User: The target is a C-type lectin domain-containing protein from Enterobius vermicularis.

Target sequence: KQQAANCSYPHISVPEIPACYFEVKETGNYSEVSNRCQEHGMHVASVLSKKENDFLLTFLMGKYGNSFEHFLGLTEQGTWEDGSPVSFINGSSRCNVALTRFGWKCRMYTEHSAICKRIKVD

Starting nanobody, numbered sequentially: QVQLVESGGGLVQAGGSLRLSCAASGYIDKFYYMGWFRQAPGKEREGVAAMLIGFNALLYADSVKGRFTISRDKGKNTVYLQMDSLKPEDTATYYCAAYEPTGWYTVYFHWGQGTQVTVSS

Predicted complex (target, then binder):
């Protein structure tokens, strides 16, 4: 019943994951897409479990098929932009990474779409 | 070895409705995704509507939101796409698609053969 738990259009959620998501479709470098996430009250997404990774992969595969790369919120220091503890890694780390159908890949100095996330309280 | 068979395509006037169905011939409880892509001549194949079965969620492309409805008949392992208020730009070959992850990263789609939807003005 918390207001922070609701995700209204254009944000999305699924029952099993306590977060709201938004896709930044316009490509940019990490800083640019991070700013766009902040305009929605979000951070570039942390990924804290295999289930969350599977959801995001399924979501992007379902929209684009095989052809997508979207920034996740891993910083060059190997931390999540939103401050969450690093509890799950599915590929490269200690770089800005994009989620791809082959796992997380370093994508430094290139432009991509992004997944934004806000963690639901409680 | 899952096979997907689409049906329900055809010719319809703008403003009309069609209902597509996709029957899976195998056991599908392990799919993360079952849904629809479409491809018009000269365009890339795009996702239209999907059930994220493992996540209890539905997704729709912005262009069809509010007009198309995806649903499932659990008794027949069948997914339906109800298409209302059809527009000429909905003209395309519609493909049923399903996938289950195998391993961490590799995704393998199963595709139907496609069914043509033509919306005349």
């Amino acid at each position: 019943k918390q207001q922070a738990a609701n995700c209204s259009y254009p944000h999305i959620s699924v029952p099993e994951i306590p977060a709201c998501y938004f896709e930044v479709k316009e490509t940019g470098n990490y800083s640019e897409v991070s700013n766009r996430c902040q305009e929605h009250g979000m951070h570039v997404a942390s990924v804290l479990s295999k289930k969350e990774n599977d959801f995001l992969l399924t979501f992007l595969m379902g929209k684009y098929g095989n052809s997508f790369e979207h920034f996740l919120g891993l910083t060059e220091q190997g931390t999540w932009e939103d401050g969450s503890p690093v509890s799950f890694i599915n590929g490269s780390s200690r770089c800005n990474v994009a989620l791809t159908r082959f796992g997380w890949k370093c994508r430094m100095y290139t432009e991509h779409s992004a997944i934004c996330k806000r963690i639901k309280v409680d | 070895q899952v096979q997907l068979v689409e049906s329900g395509g055809g010719l319809v006037q703008a403003g009309g409705s069609l209902r597509l169905s996709c029957a899976a011939s195998g056991y599908i409880d392990k799919f993360y995704y079952m849904g629809w892509f479409r491809q018009a001549p000269g365009k890339e194949r795009e996702g239209v509507a999907a059930m994220l079965i493992g996540f209890n969620a539905l997704l729709y492309a912005d262009s069809v939101k509010g007009r198309f409805t995806i649903s499932r008949d659990k008794g027949k392992n069948t997914v339906y796409l109800q298409m209302d208020s059809l527009k000429p730009e909905d003209t395309a070959t519609y493909y049923c698609a399903a996938y289950e992850p195998t391993g961490w990263y590799t995704v393998y789609f199963h595709w139907g053969q496609g069914t043509q939807v033509t919306v005349s003005s």

Reply: All structures and binding outcomes here are computational predictions that only experiments could confirm.

User: What do the binder mutations L52F, Y105W and F109M do? Leu52 grazes the target's Phe55 and Thr58, Tyr105 contacts its Gly103, and Phe109 its Met61 and Gly65.

Reply: This variant ranks far worse than the start, with no reliable pose. Larger rings at 52 and 105 may crowd the interface, but no mutation is isolated.

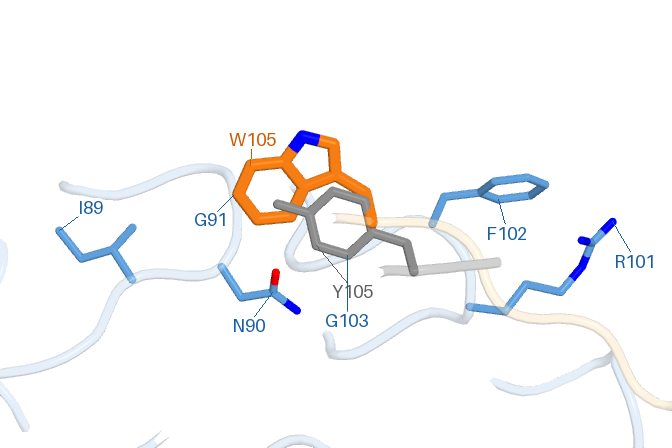
Y105W near target Arg101 and Gly103, with the old side chain gray, the new orange and the target blue. Here and below, any dashes link polar atoms that lie close in one sampled model; the discussion ignores those that don't recur across predictions.

User: What about Y32N, F55E and L59Q? Tyr32 hydrogen-bonds to target Asp54 and touches Thr58, binder Phe55 lies against target Val14, Asp54, Phe55 and Thr58, and Leu59 meets target Phe59.

Reply: The modelled interface deteriorates sharply, leaving the binder's placement uncertain. Turning these side chains polar probably sacrifices hydrophobic packing.

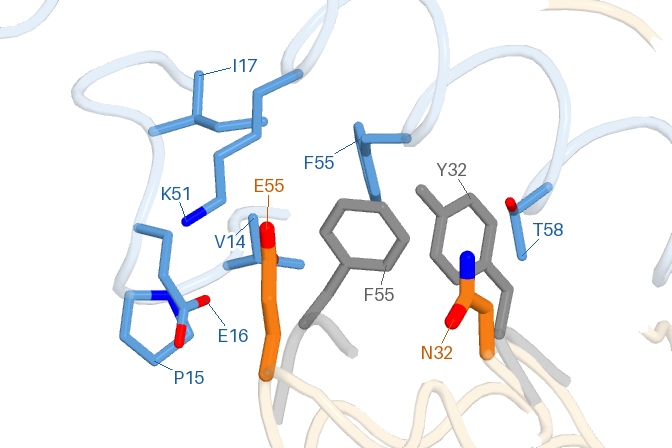
F55E and Y32N overlaid on the baseline pose, near target Val14, Phe55 and Thr58.

User: And N56R with F109M? Asn56 touches target Pro15 and hydrogen-bonds to Glu16, while Phe109 rests on target Met61 and Gly65.

Reply: The pair ranks better and becomes the baseline. Arg56 forms a salt bridge with Glu16, Met109 keeps the Met61 contact, and binder Phe37 reaches target Tyr64. Either mutation could be responsible.

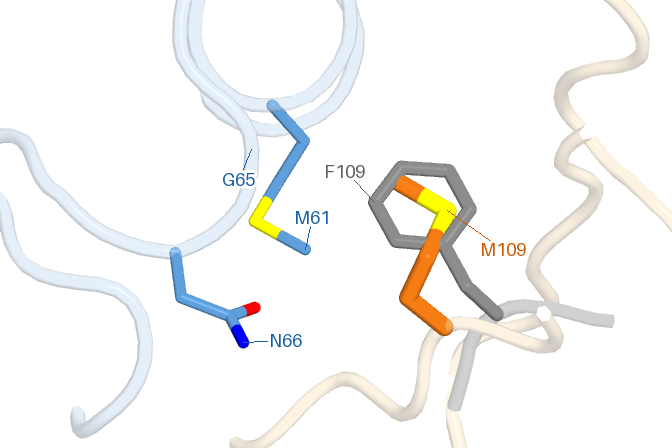
F109M beside target Met61, Gly65 and Asn66.

User: Tyr33 in CDR1 sits against target Gly62. How does Y33K fare?

Reply: It ranks much worse, and no dependable pose emerges. A long, positive side chain may fit poorly against this helix, near target Lys63.

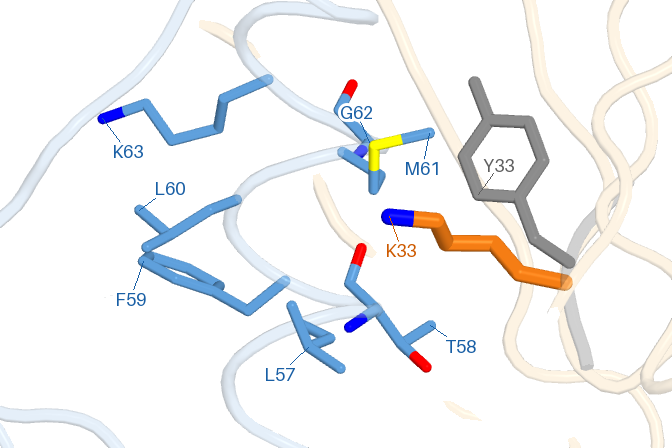
Y33K overlaid on the baseline pose, near target Thr58, Gly62 and Lys63.

User: In CDR3, Tyr99 now hydrogen-bonds to target Thr58 and packs against it and Met61. What does Y99M do?

Reply: The modelled interface improves, so Met99 stays. It retains the packing without the hydrogen bonds, and binder Thr102 gains a backbone hydrogen bond to target Lys50. Flexible methionine may fit the helix more comfortably than a rigid ring.

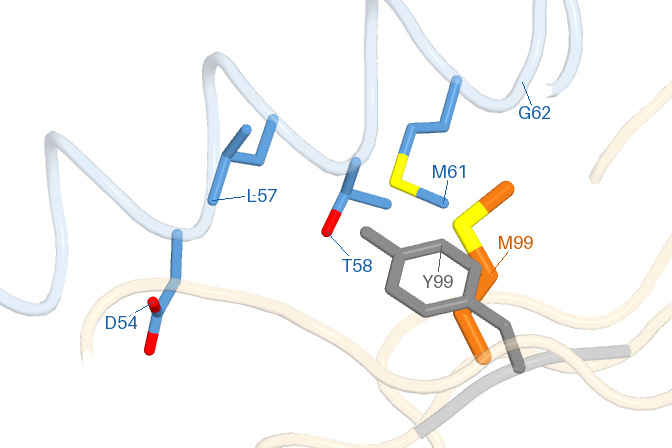
Y99M beside target Thr58 and Met61.

User: What about G54K, P101I and Y105N? Gly54 brushes target Glu16, and Pro101 has no consistent partner. Tyr105 now touches target Phe88 and Asn90, with a backbone hydrogen bond to Asn53.

Reply: This variant ranks better, and all three carry forward. Lys54 still only brushes Glu16, Ile101 packs against target Asp54, and Asn105 hydrogen-bonds to Asn90. Binder Trp104 gains packing on target Lys50 as Thr102 loses its bond. The new contacts plausibly help, though their shares are unknown.

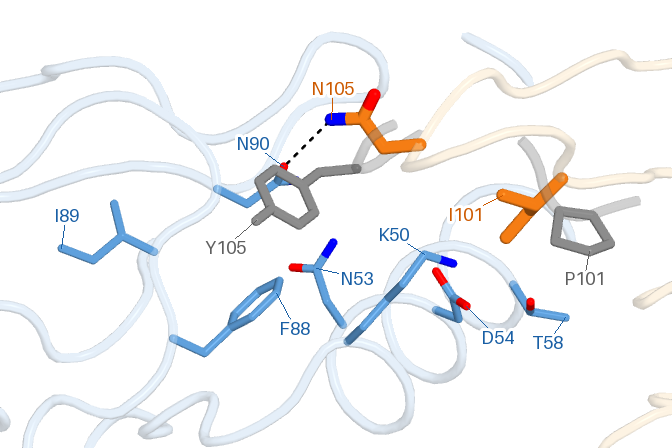
Y105N and P101I near target Asp54, Phe88 and Asn90.

User: Tyr33 now packs on target Gly62 and hydrogen-bonds to its backbone. What happens with Y33S?

Reply: The modelled interface improves, making this the baseline. Ser33 only skims target Thr58, but binder Leu52 now packs on Thr58, and Met99 reaches target Leu57. Removing bulk probably lets these neighbours settle closer.

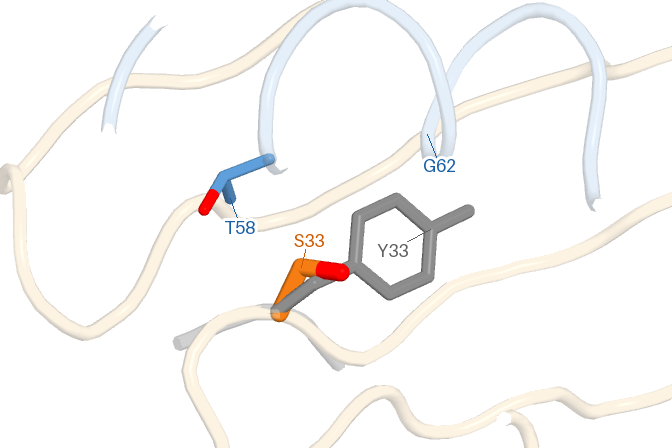
Y33S near target Thr58 and Gly62.

User: Ala50 in CDR2 also touches target Gly62. And A50D?

Reply: The ranking is essentially unchanged, so Ala50 stays. Asp50 grazes Thr58 and Gly62, while binder Leu52 and Ala57 pick up target Phe55 and Val14, respectively. Those gains may offset an unpaired charge.

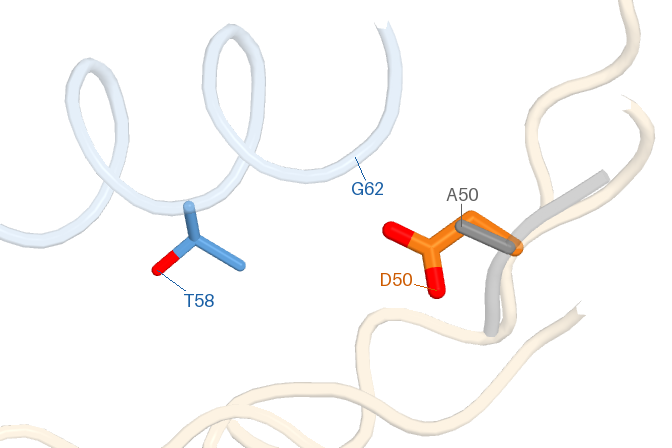
A50D near target Thr58 and Gly62.

User: Ser33 has just that light contact with target Thr58. What does S33R do?

Reply: It ranks far worse. Arg33 hydrogen-bonds to the Thr58 backbone and packs on Thr58 and Gly62, but binder Phe37 loses target Tyr64 and Gly65, and Leu52 loses Thr58. A long, charged residue here seems to displace useful packing.

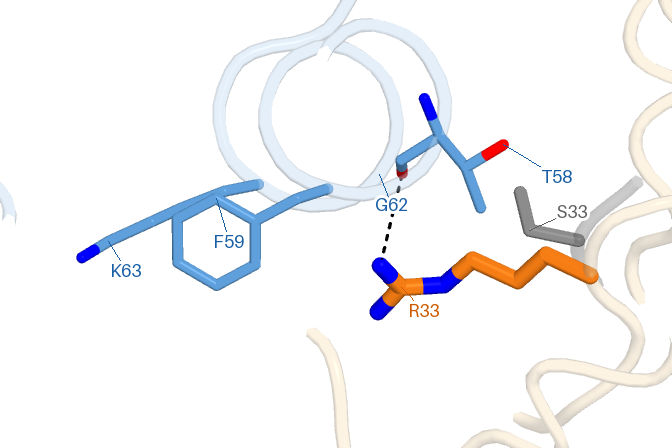
S33R beside target Thr58, Gly62 and Lys63.

User: Arg56 touches target Pro15 and salt-bridges to Glu16. How does R56Y compare?

Reply: The modelled interface holds level, and Arg56 remains. Tyr56 packs against Glu16, apparently an adequate substitute for the charge pair.

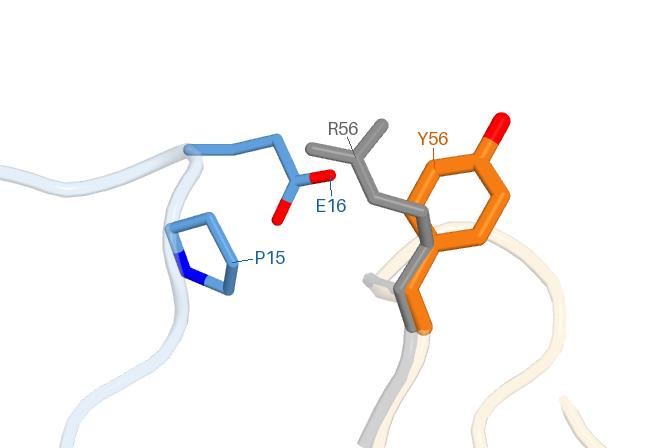
R56Y beside target Pro15 and Glu16.

User: And R56N, from that same arginine?

Reply: It ranks about the same, leaving the baseline intact. Asn56 hydrogen-bonds to Glu16, and binder Leu59 gains target Lys63. The salt bridge looks dispensable, hinting that F109M mattered more in the earlier pair, though the background has since changed.

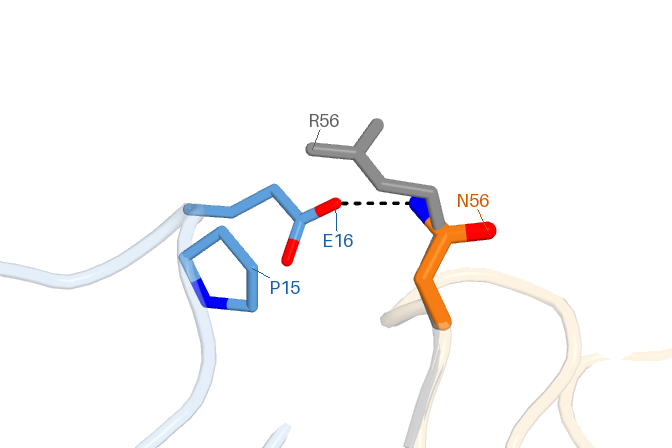
R56N beside target Pro15 and Glu16.

User: Tyr32 packs against target Asp54 and Thr58. What about Y32H?

Reply: The ranking hardly moves, so Tyr32 stays. His32 keeps only Thr58, while binder Ile101 gains target Leu57. A smaller ring appears sufficient.

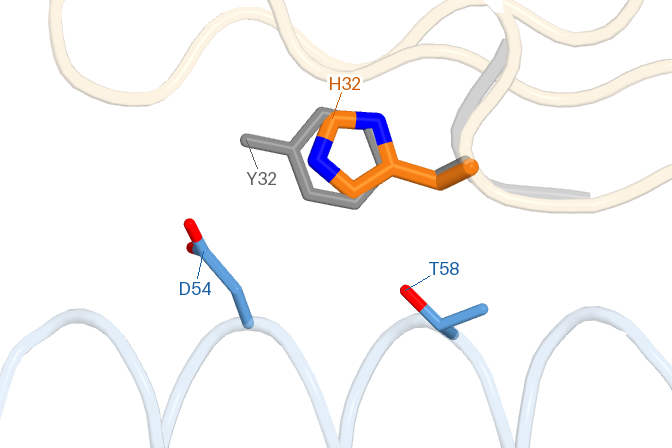
Y32H near target Asp54 and Thr58.

User: What about R56K, L59Y and M99Y? On the target, Arg56 engages Pro15 and Glu16, Leu59 touches Phe59, and Met99 covers Leu57, Thr58 and Met61.

Reply: The modelled interface deteriorates greatly. Lys56 hardly reaches Glu16, and Tyr59 contacts Phe59 and Lys63. Tyr99 gives up Leu57 and Thr58, lying on Met61 and Gly62 with a hydrogen bond to the Met61 backbone. Since position 56 tolerates other changes, the tyrosines are likelier causes.

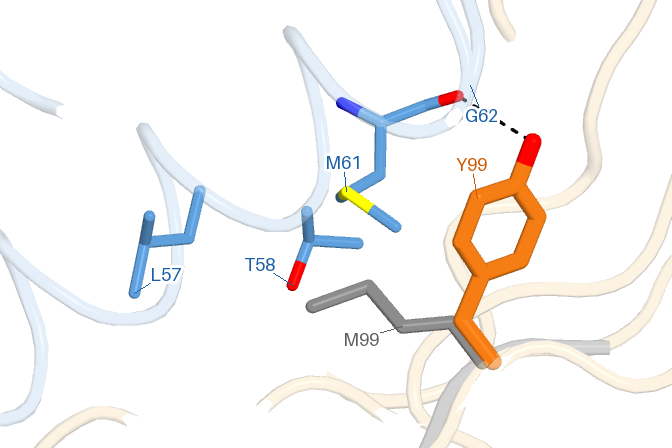
M99Y near target Leu57, Thr58, Met61 and Gly62.

User: And L59K, M99Y and W104M? Leu59 and Met99 have those same contacts, and Trp104 packs on target Lys50 with a backbone hydrogen bond.

Reply: This variant ranks far worse and has no trustworthy pose. Lost hydrophobic packing is a plausible cause, but the mutations cannot be separated.

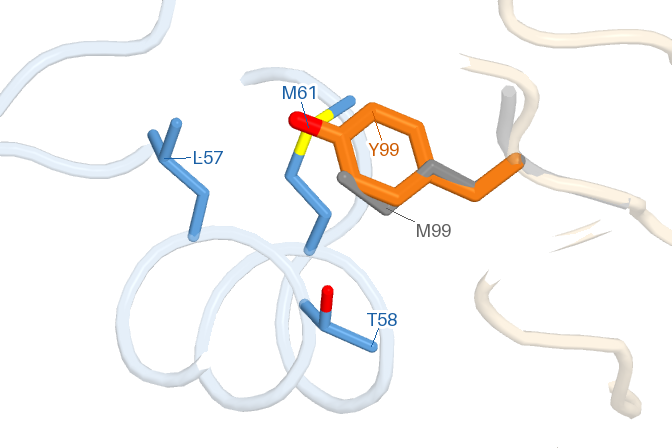
M99Y overlaid on the baseline pose, near target Leu57, Thr58 and Met61.

User: Binder Phe55 nestles among target Val14, Glu16, Asp54, Phe55 and Thr58. What does F55E do alone?

Reply: The modelled interface deteriorates severely, with no credible placement. Glutamate probably both forfeits aromatic packing and repels the acidic Glu16 and Asp54.

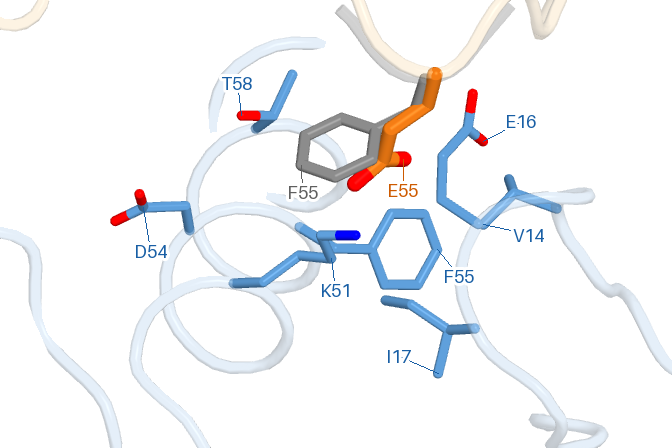
F55E overlaid on the baseline pose, near target Val14, Glu16, Asp54 and Phe55.

User: Leu59 leans on target Phe59. How about L59A?

Reply: It ranks worse, so Leu59 stays. Ala59 makes no lasting contact, presumably being too short to reach the ring.

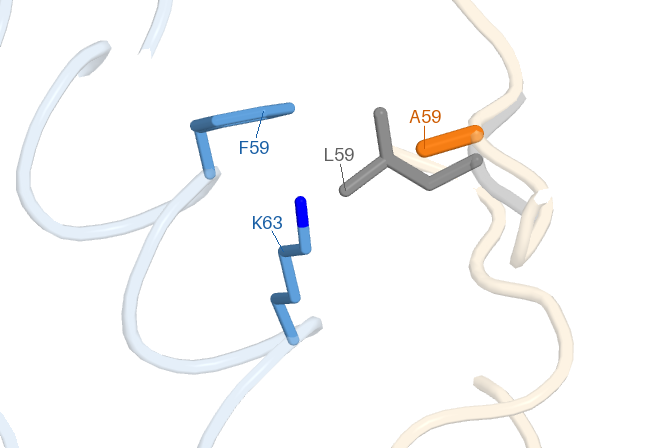
L59A near target Phe59 and Lys63.

User: And Y32F, where Tyr32 rests on target Asp54 and Thr58?

Reply: The modelled interface is about as good, and the baseline stands. Phe32 keeps both contacts, suggesting the hydroxyl adds little.

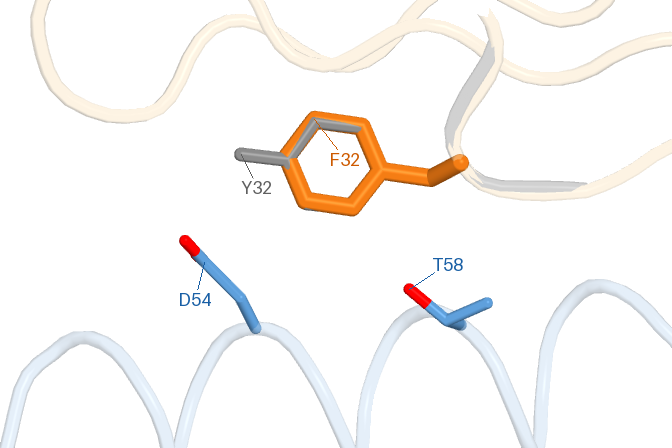
Y32F beside target Asp54 and Thr58.

User: Which design ranks best overall?

Reply: The one carrying Y33S, G54K, N56R, Y99M, P101I, Y105N and F109M. It ranks far better than the start, with a confidently predicted interface.

Final sequence: QVQLVESGGGLVQAGGSLRLSCAASGYIDKFYSMGWFRQAPGKEREGVAAMLIKFRALLYADSVKGRFTISRDKGKNTVYLQMDSLKPEDTATYYCAAMEITGWNTVYMHWGQGTQVTVSS

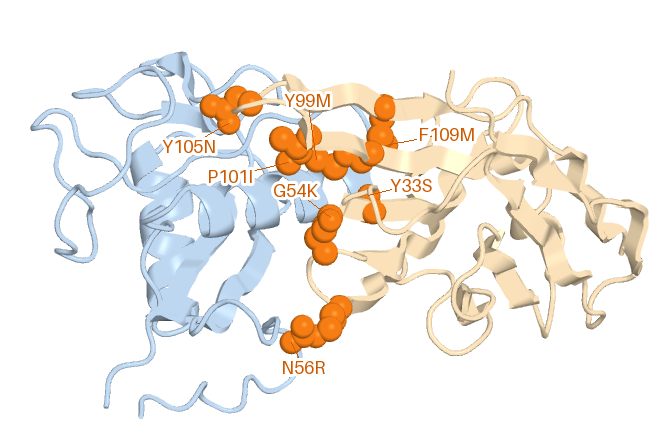
The final complex, with the target pale blue, the binder pale orange and the mutated side chains as orange spheres.

User: What does this target want from a binder?

Reply: The predictions favor hydrophobic packing along the target's helical stretch from Asp54 to Tyr64. On the binder, that means phenylalanine at 55 between target Val14 and Phe55, leucine at 59 against target Phe59, and methionine at 99 across Leu57, Thr58 and Met61. A small serine at 33 seems to leave room for this packing.

The framework contributes too, with binder Phe37 covering target Gly62 to Gly65 and Gly47 hydrogen-bonding to the Lys63 backbone. In CDR3, Ile101, Trp104, Asn105 and Met109 add contacts whose individual value is untested.

Binder position 32 accepts tyrosine, phenylalanine or histidine, and 56 accepts arginine, asparagine or tyrosine. The predictions disfavor lysine or arginine at 33, glutamate at 55, alanine at 59 and tyrosine at 99, even where such a residue adds a hydrogen bond.